# Nanobody design against an SH3 domain-containing protein

The starting nanobody sits against a tryptophan-rich face of an SH3 domain-containing protein from Candidatus Promineifilum, mainly through its CDR2 and CDR3 loops. All structures and outcomes here are computed, and none has been checked by experiment.

Target: MTTWRAIKPWHVHYADPIRGAAGDRLALGRRDDEYPGWVWATAADGRAGWVPESWLNVEGESGVLLRGYTAAELPLEPGDVVRGELVESGWLWATHESGRDGWAPLDCLIAAHPPVEHP

Starting nanobody: QVQLVESGGGLVQAGGSLRLSCAASRRTSDIYAMAWFRQAPGKEREFVAKIRWFPGMTTYGDSVKGRFTISRDNAEYLVYLQMDSLKPEDTAVYYCAATTSPYGGRDPSDYNYWGQGTQVTVSS

Here is the predicted structure of the unmutated complex.
Amino acid sequence: MTTWRAIKPWHVHYADPIRGAAGDRLALGRRDDEYPGWVWATAADGRAGWVPESWLNVEGESGVLLRGYTAAELPLEPGDVVRGELVESGWLWATHESGRDGWAPLDCLIAAHPPVEHP
Amino acid sequence: QVQLVESGGGLVQAGGSLRLSCAASRRTSDIYAMAWFRQAPGKEREFVAKIRWFPGMTTYGDSVKGRFTISRDNAEYLVYLQMDSLKPEDTAVYYCAATTSPYGGRDPSDYNYWGQGTQVTVSS
Repeated sequence: MTTWRAIKPWHVHYADPIRGAAGDRLALGRRDDEYPGWVWATAADGRAGWVPESWLNVEGESGVLLRGYTAAELPLEPGDVVRGELVESGWLWATHESGRDGWAPLDCLIAAHPPVEHP
Repeated sequence: QVQLVESGGGLVQAGGSLRLSCAASRRTSDIYAMAWFRQAPGKEREFVAKIRWFPGMTTYGDSVKGRFTISRDNAEYLVYLQMDSLKPEDTAVYYCAATTSPYGGRDPSDYNYWGQGTQVTVSS
């Protein structure tokens, strides 16, 4: 819905945090004491990271992802277009026009209006 | 093993700004958060700000919220503290710290690595 344009690059080194698809079951750890609504989670492949609780169907010590998720950062090049509305602590949950999802730093982005169809 | 090196401290007038930097001597994949603490003479270390990875969320102490901003460099374990609207009460030695626990919070005992500290002095 909301469109953003990258005005700075964001390069991501190899970091391998949690990622999963809808229906994946995660082992849940503790909640974040300082940032409510986040839980530490570990996927079956051993990757771990923070996951929004609202994206999980919580079942005791495990949770099932309701949608695809990654704790990974989204690489950006200037001029890239991403869409997203959820902002947490200066990071946008964003979808690149290539279809890749991830967390994009707002400091690298500027809000963009949808193109007005004028010649 | 991992050494944290702070820079950017100094003397500044009240209302002014200062930017602190903290760099790890080497990259480590087991650092889950980095934080700033400060200690004024005769006082306990006070939590200032934290940034965690996966994803990079920030937390601030009540006394600095809205005035200080913690941020990090691109995929490096390099952290900044932008301090705006400085007050004499912000005068302290500022310490950079890092933790190998995803659950590290506001308690100094949660942090495994510490810098040597950098002095910030805010004159009225």

Numbering is sequential along each chain, not an antibody scheme, and all mutations are in the nanobody. Its CDR2 lies across the target's Trp38, Trp50, Trp91 and Trp103, while CDR1 and CDR3 meet at Trp40. Nanobody Arg52, Arg72 and Arg106 form salt bridges with target Asp32, Glu73 and Glu34, respectively. This design is the current lead until another improves on it.

1. Asp30Ser in CDR1 with Pro55Leu in CDR2 is predicted to destabilize the complex severely. Asp30 has no steady target contact, whereas Pro55 rests on the target's Trp38 and Trp103. Leucine keeps that site hydrophobic but frees the backbone. The variant cannot be placed reliably, so the cause is unclear.

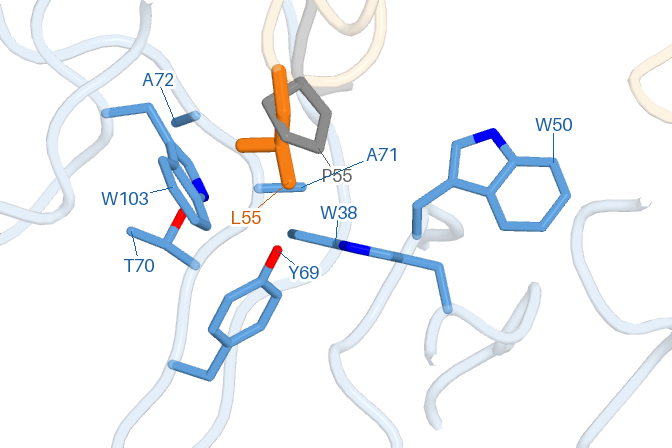
Pro55Leu, overlaid on the earlier pose near target Trp38 and Trp103, with the old side chain gray, the new one orange and target residues blue. These views use one predicted model apiece and draw its polar contacts as dashes; the description keeps to bonds found in a majority of the models.

2. Met57Arg in CDR2 with Tyr103Phe in CDR3 is disfavored by the calculation. Met57 lies among target Tyr35, Trp38, Glu88 and Ser89. Tyr103 packs against target Arg30, Trp40 and Trp50 and hydrogen-bonds to the Arg30 backbone. The design adds a charge and removes a hydroxyl, but its pose is too uncertain to show which matters.

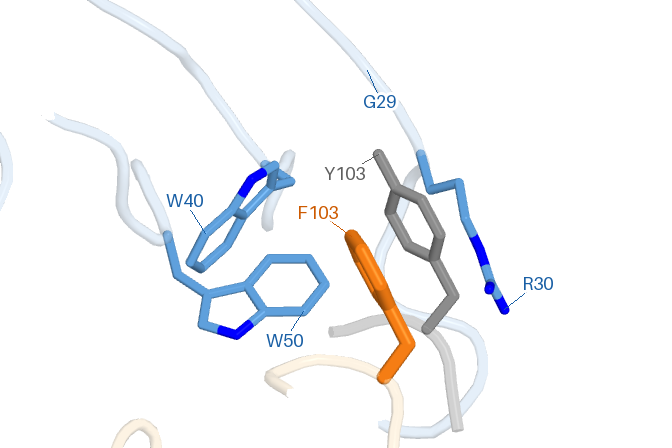
Tyr103Phe beside target Arg30, Trp40 and Trp50.

3. Arg52Val, Trp53Tyr and Met57Asn, all in CDR2, make the design far less likely to bind, by the model. Valine cannot replace Arg52's salt bridge to target Asp32, and asparagine offers less packing surface than methionine. Trp53 only grazes the target. Either loss could contribute, though no dependable pose emerges.

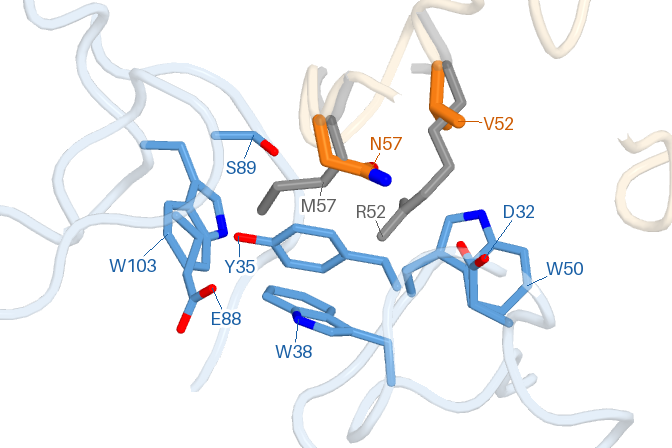
Met57Asn and Arg52Val, overlaid on the earlier pose near target Asp32, Tyr35, Trp38 and Trp50.

4. The CDR2 mutations Phe54Asn, Pro55Lys and Thr59Gly are predicted to be highly damaging. Phe54 packs against target Pro17 and pairs backbone to backbone with Trp50, while Thr59 touches Glu34. The placement becomes uncertain, plausibly because polar and charged groups suit this aromatic surface poorly.

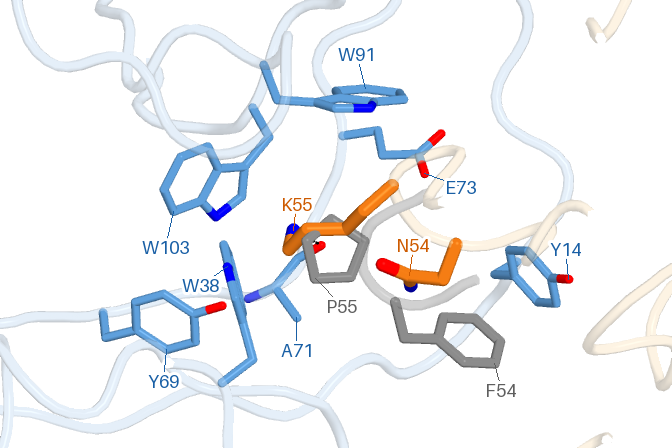
Pro55Lys and Phe54Asn with target Tyr14, Trp38, Trp91 and Trp103.

5. The calculation strongly disfavors Arg27Tyr in CDR1 combined with Arg52Lys and Tyr103Trp. Arg27 only brushes target His13 and Tyr14. Lysine keeps the charge at 52 but lacks arginine's flat, branched tip, and tryptophan may crowd the site beside target Trp40 and Trp50. Without a trustworthy pose, these remain guesses.

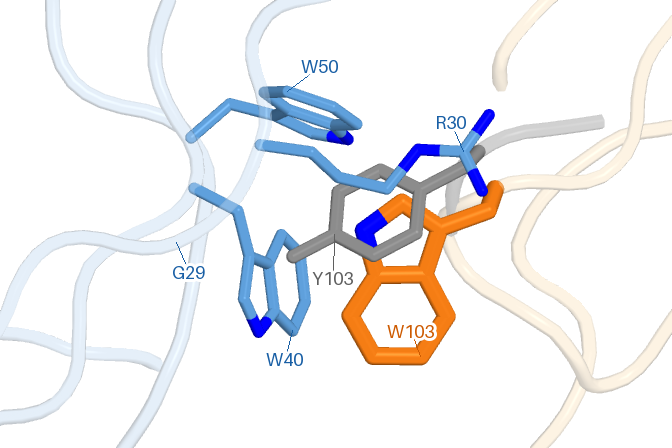
Tyr103Trp beside target Arg30, Trp40 and Trp50.

6. Phe54Tyr, Thr59Ser and Tyr103Gln are predicted to destabilize the complex greatly. The first two are conservative, but glutamine removes the ring that lies against target Trp40 and Trp50. That loss is a reasonable suspect, although the new contacts cannot be determined.

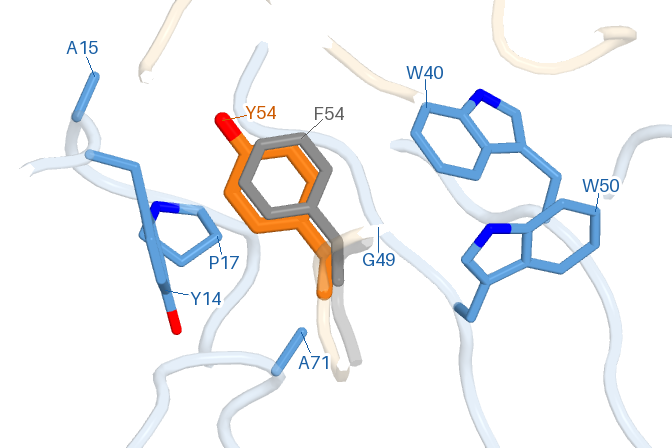
Phe54Tyr with target Tyr14, Pro17 and Trp50.

7. Pro55Leu with Tyr103Phe is predicted to stabilize the complex substantially, and this becomes the current lead. Leu55 keeps proline's partners, also reaches target Glu88 and Trp91, and takes over from Gly56 a backbone hydrogen bond to Trp91. Phe103 loses tyrosine's hydrogen bond but retains its packing. Nanobody Phe54 moves off Pro17 and onto Trp38 and Trp50. Fuller hydrophobic packing probably helps, but neither mutation can take the credit alone. Each appeared in a disfavored pair, in designs 1 and 2, and the contacts do not explain that reversal.

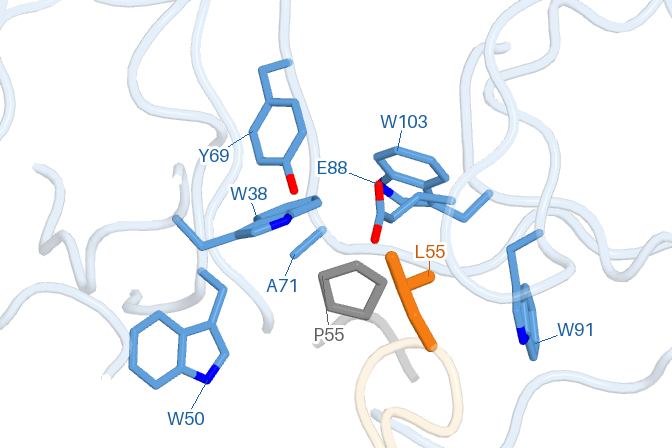
Pro55Leu among target Trp38, Glu88, Trp91 and Trp103.

8. Asp30Ser with Met57Arg is predicted to be tolerated, with no clear gain, so the current lead stays. Ser30 makes no steady contact. Arg57 preserves methionine's packing on target Tyr35 and Trp38, adding a salt bridge to Glu88 and a hydrogen bond to Ser89. Nanobody Arg52 gains a bridge to Glu34 but leaves Trp50. The cost of shedding water from charged groups may offset the new bonds.

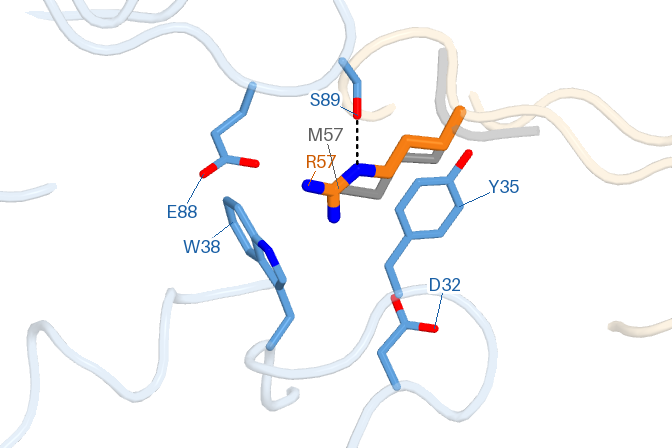
Met57Arg with target Tyr35, Trp38, Glu88 and Ser89.

9. Met57Arg with Tyr111Phe in CDR3 leaves the design about as likely to bind, by the model, and is not kept. Neither residue at 111 steadily touches the target. Arg57 again meets Tyr35, Trp38 and Ser89, but now pairs with target Asp32, suggesting that it has a choice of acidic partners. Nanobody Arg52 shifts as before, and Thr59 loses Glu34.

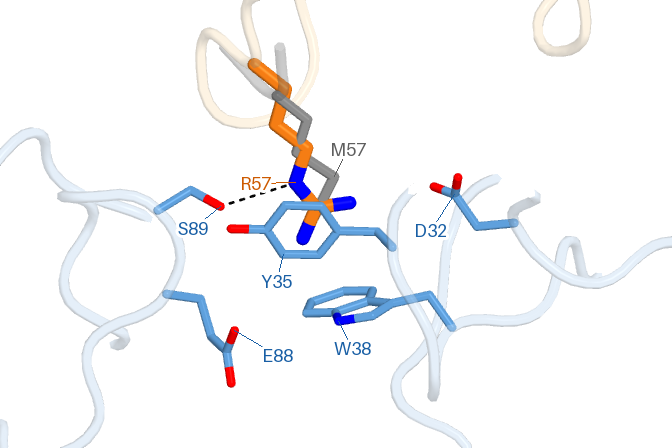
Met57Arg with target Asp32, Tyr35, Trp38 and Ser89.

10. Leu55Tyr, Met57Trp and Thr59His are heavily disfavored by the calculation. Three rings replace the slimmer CDR2 side chains that lie against target Trp91, Trp38 and Glu34. Crowding is plausible, but the model settles on no clear arrangement.

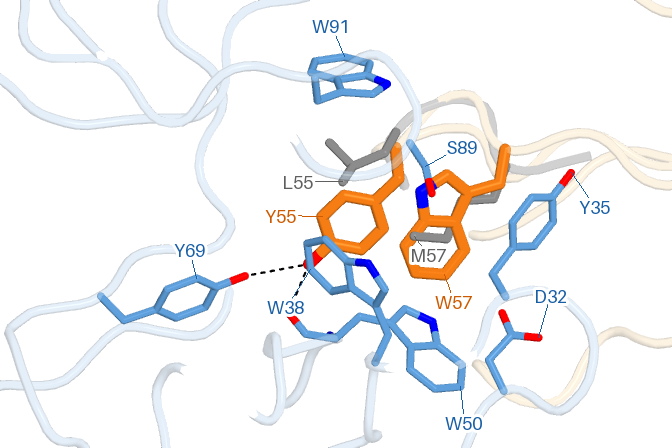
Leu55Tyr and Met57Trp near target Tyr35, Trp38 and Trp91.

11. Leu55Met, together with Phe103Arg and Asp110Tyr in CDR3, is predicted to be very damaging. Met55 reproduces leucine's contacts, and position 110 stays clear of the target. Arg103, however, gives up the packing on target Trp40 and Trp50 and brings its positive charge close to Arg30, making it the likeliest cause. Nanobody Arg27, Thr58 and Thr59 also lose contacts.

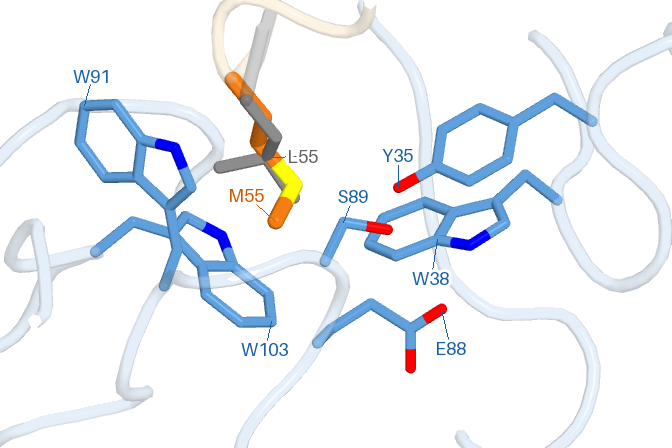
Leu55Met among target Trp38, Glu88, Trp91 and Trp103.

12. Lys50Asn, Trp53Ser and Met57Arg, all in CDR2, are predicted to be advantageous, and all three pass into the current lead. Position 50 makes no steady contact either way, and Ser53 only skims target Tyr14 and Glu73. Arg57 engages Glu88 and Ser89 as in design 8. Meanwhile nanobody Arg52 leaves Trp50, Leu55 leaves Trp38, and framework Arg72 loses its bridge to Glu73. The contacts do not account for the gain. Since Arg57 brought no benefit in designs 8 and 9, the smaller residues at 50 and 53 may help indirectly, perhaps through loop shape.

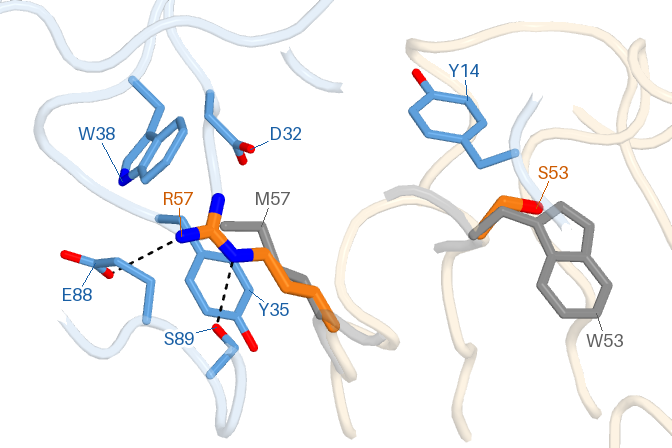
Met57Arg and Trp53Ser with target Tyr14, Tyr35, Trp38, Glu88 and Ser89.

13. With Tyr32Phe in CDR1, Ser53Leu and Phe103Arg, the model finds binding much less likely. The nanobody shifts position. Its residue 32 leaves target Trp40 for Thr70, Trp93 and Asp101, Leu53 makes only glancing contact, and Arg103 hydrogen-bonds to the Ser98 backbone. As in design 11, losing the ring at 103 may remove an anchor.

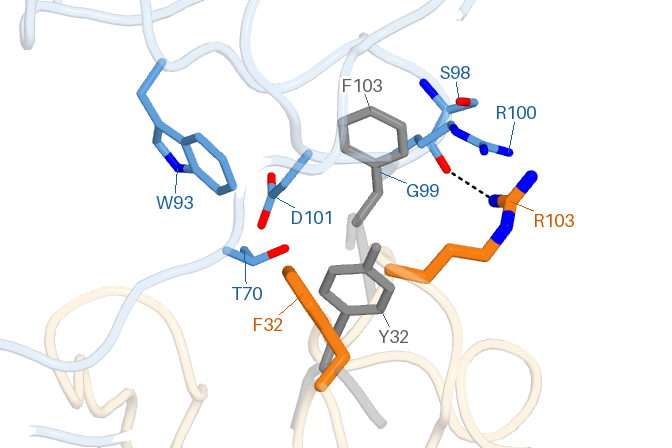
Phe103Arg and Tyr32Phe near target Thr70, Trp93, Ser98 and Asp101, with the old nanobody overlaid on the new pose.

14. A large destabilization is predicted for Ser53Tyr, Phe54Tyr and Arg57Lys. In the current lead, Phe54 nestles among target Tyr14, Trp38, Trp50 and Ala71, where a hydroxyl may be hard to accommodate. Tyrosine also restores bulk at 53, and lysine may not match arginine's bonds to Glu88 and Ser89. The pose is too doubtful to separate these effects.

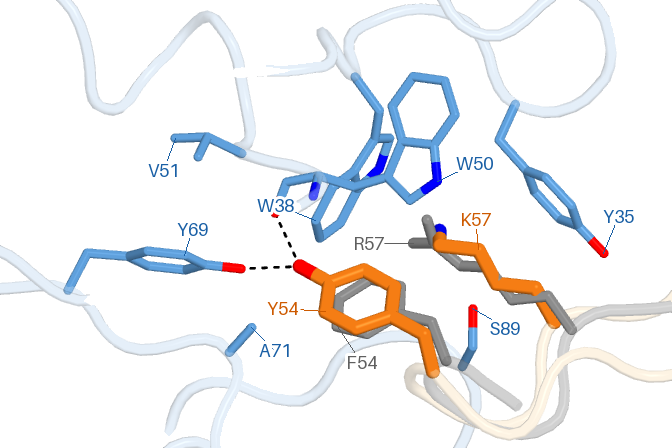
Phe54Tyr and Arg57Lys with target Tyr35, Trp38, Trp50, Ala71 and Ser89.

15. Phe54Ile with Arg106Leu in CDR3 is strongly disfavored by the calculation. Isoleucine is hydrophobic but offers the target's aromatic residues no flat ring, and leucine cannot form the salt bridge to Glu34. No reliable placement results, and either change could be responsible.

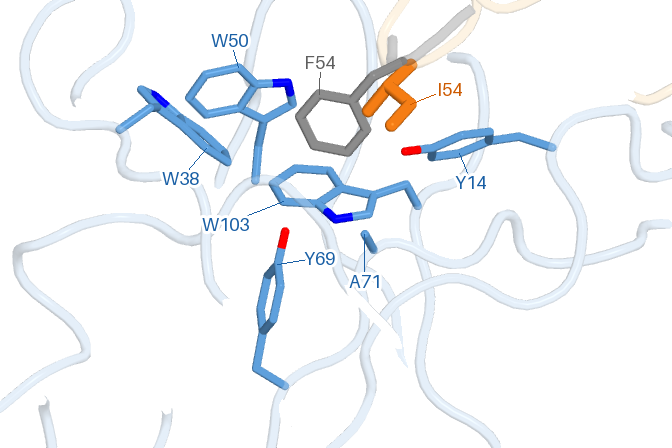
Phe54Ile, overlaid on the earlier pose among target Tyr14, Trp38, Trp50 and Ala71.

Design 12 is the best overall, carrying Lys50Asn, Trp53Ser, Pro55Leu, Met57Arg and Tyr103Phe. Its interface is modelled with confidence, and it is predicted to be far more likely to bind than the starting nanobody.

Final nanobody: QVQLVESGGGLVQAGGSLRLSCAASRRTSDIYAMAWFRQAPGKEREFVANIRSFLGRTTYGDSVKGRFTISRDNAEYLVYLQMDSLKPEDTAVYYCAATTSPFGGRDPSDYNYWGQGTQVTVSS

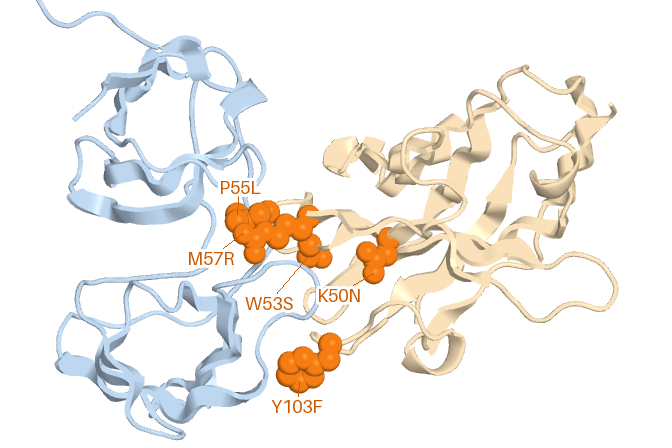
The final complex, with the target pale blue, the nanobody pale orange and side chains that differ from the start as orange spheres.

For this target, the predictions favor hydrophobic packing on the tryptophans, with positive charge at the acidic edge. The nanobody's core contacts are Phe54 against target Trp38 and Trp50, Leu55 against Trp91 and Trp103, and Phe103 against Trp40 and Trp50, supported by Tyr32 and Pro102 on Trp40. At the edge, nanobody Arg52 and Arg106 pair with target Asp32 and Glu34. Position 57 suits a long, flexible side chain, either methionine or arginine, and small polar residues at 50 and 53 accompany the best result.

The predictions argue against replacing Phe54, removing the ring at 103 or placing positive charge there beside target Arg30, loading CDR2 with extra rings, and giving up Arg52 or Arg106. Every design changes several residues at once, so these preferences are inferences from combinations.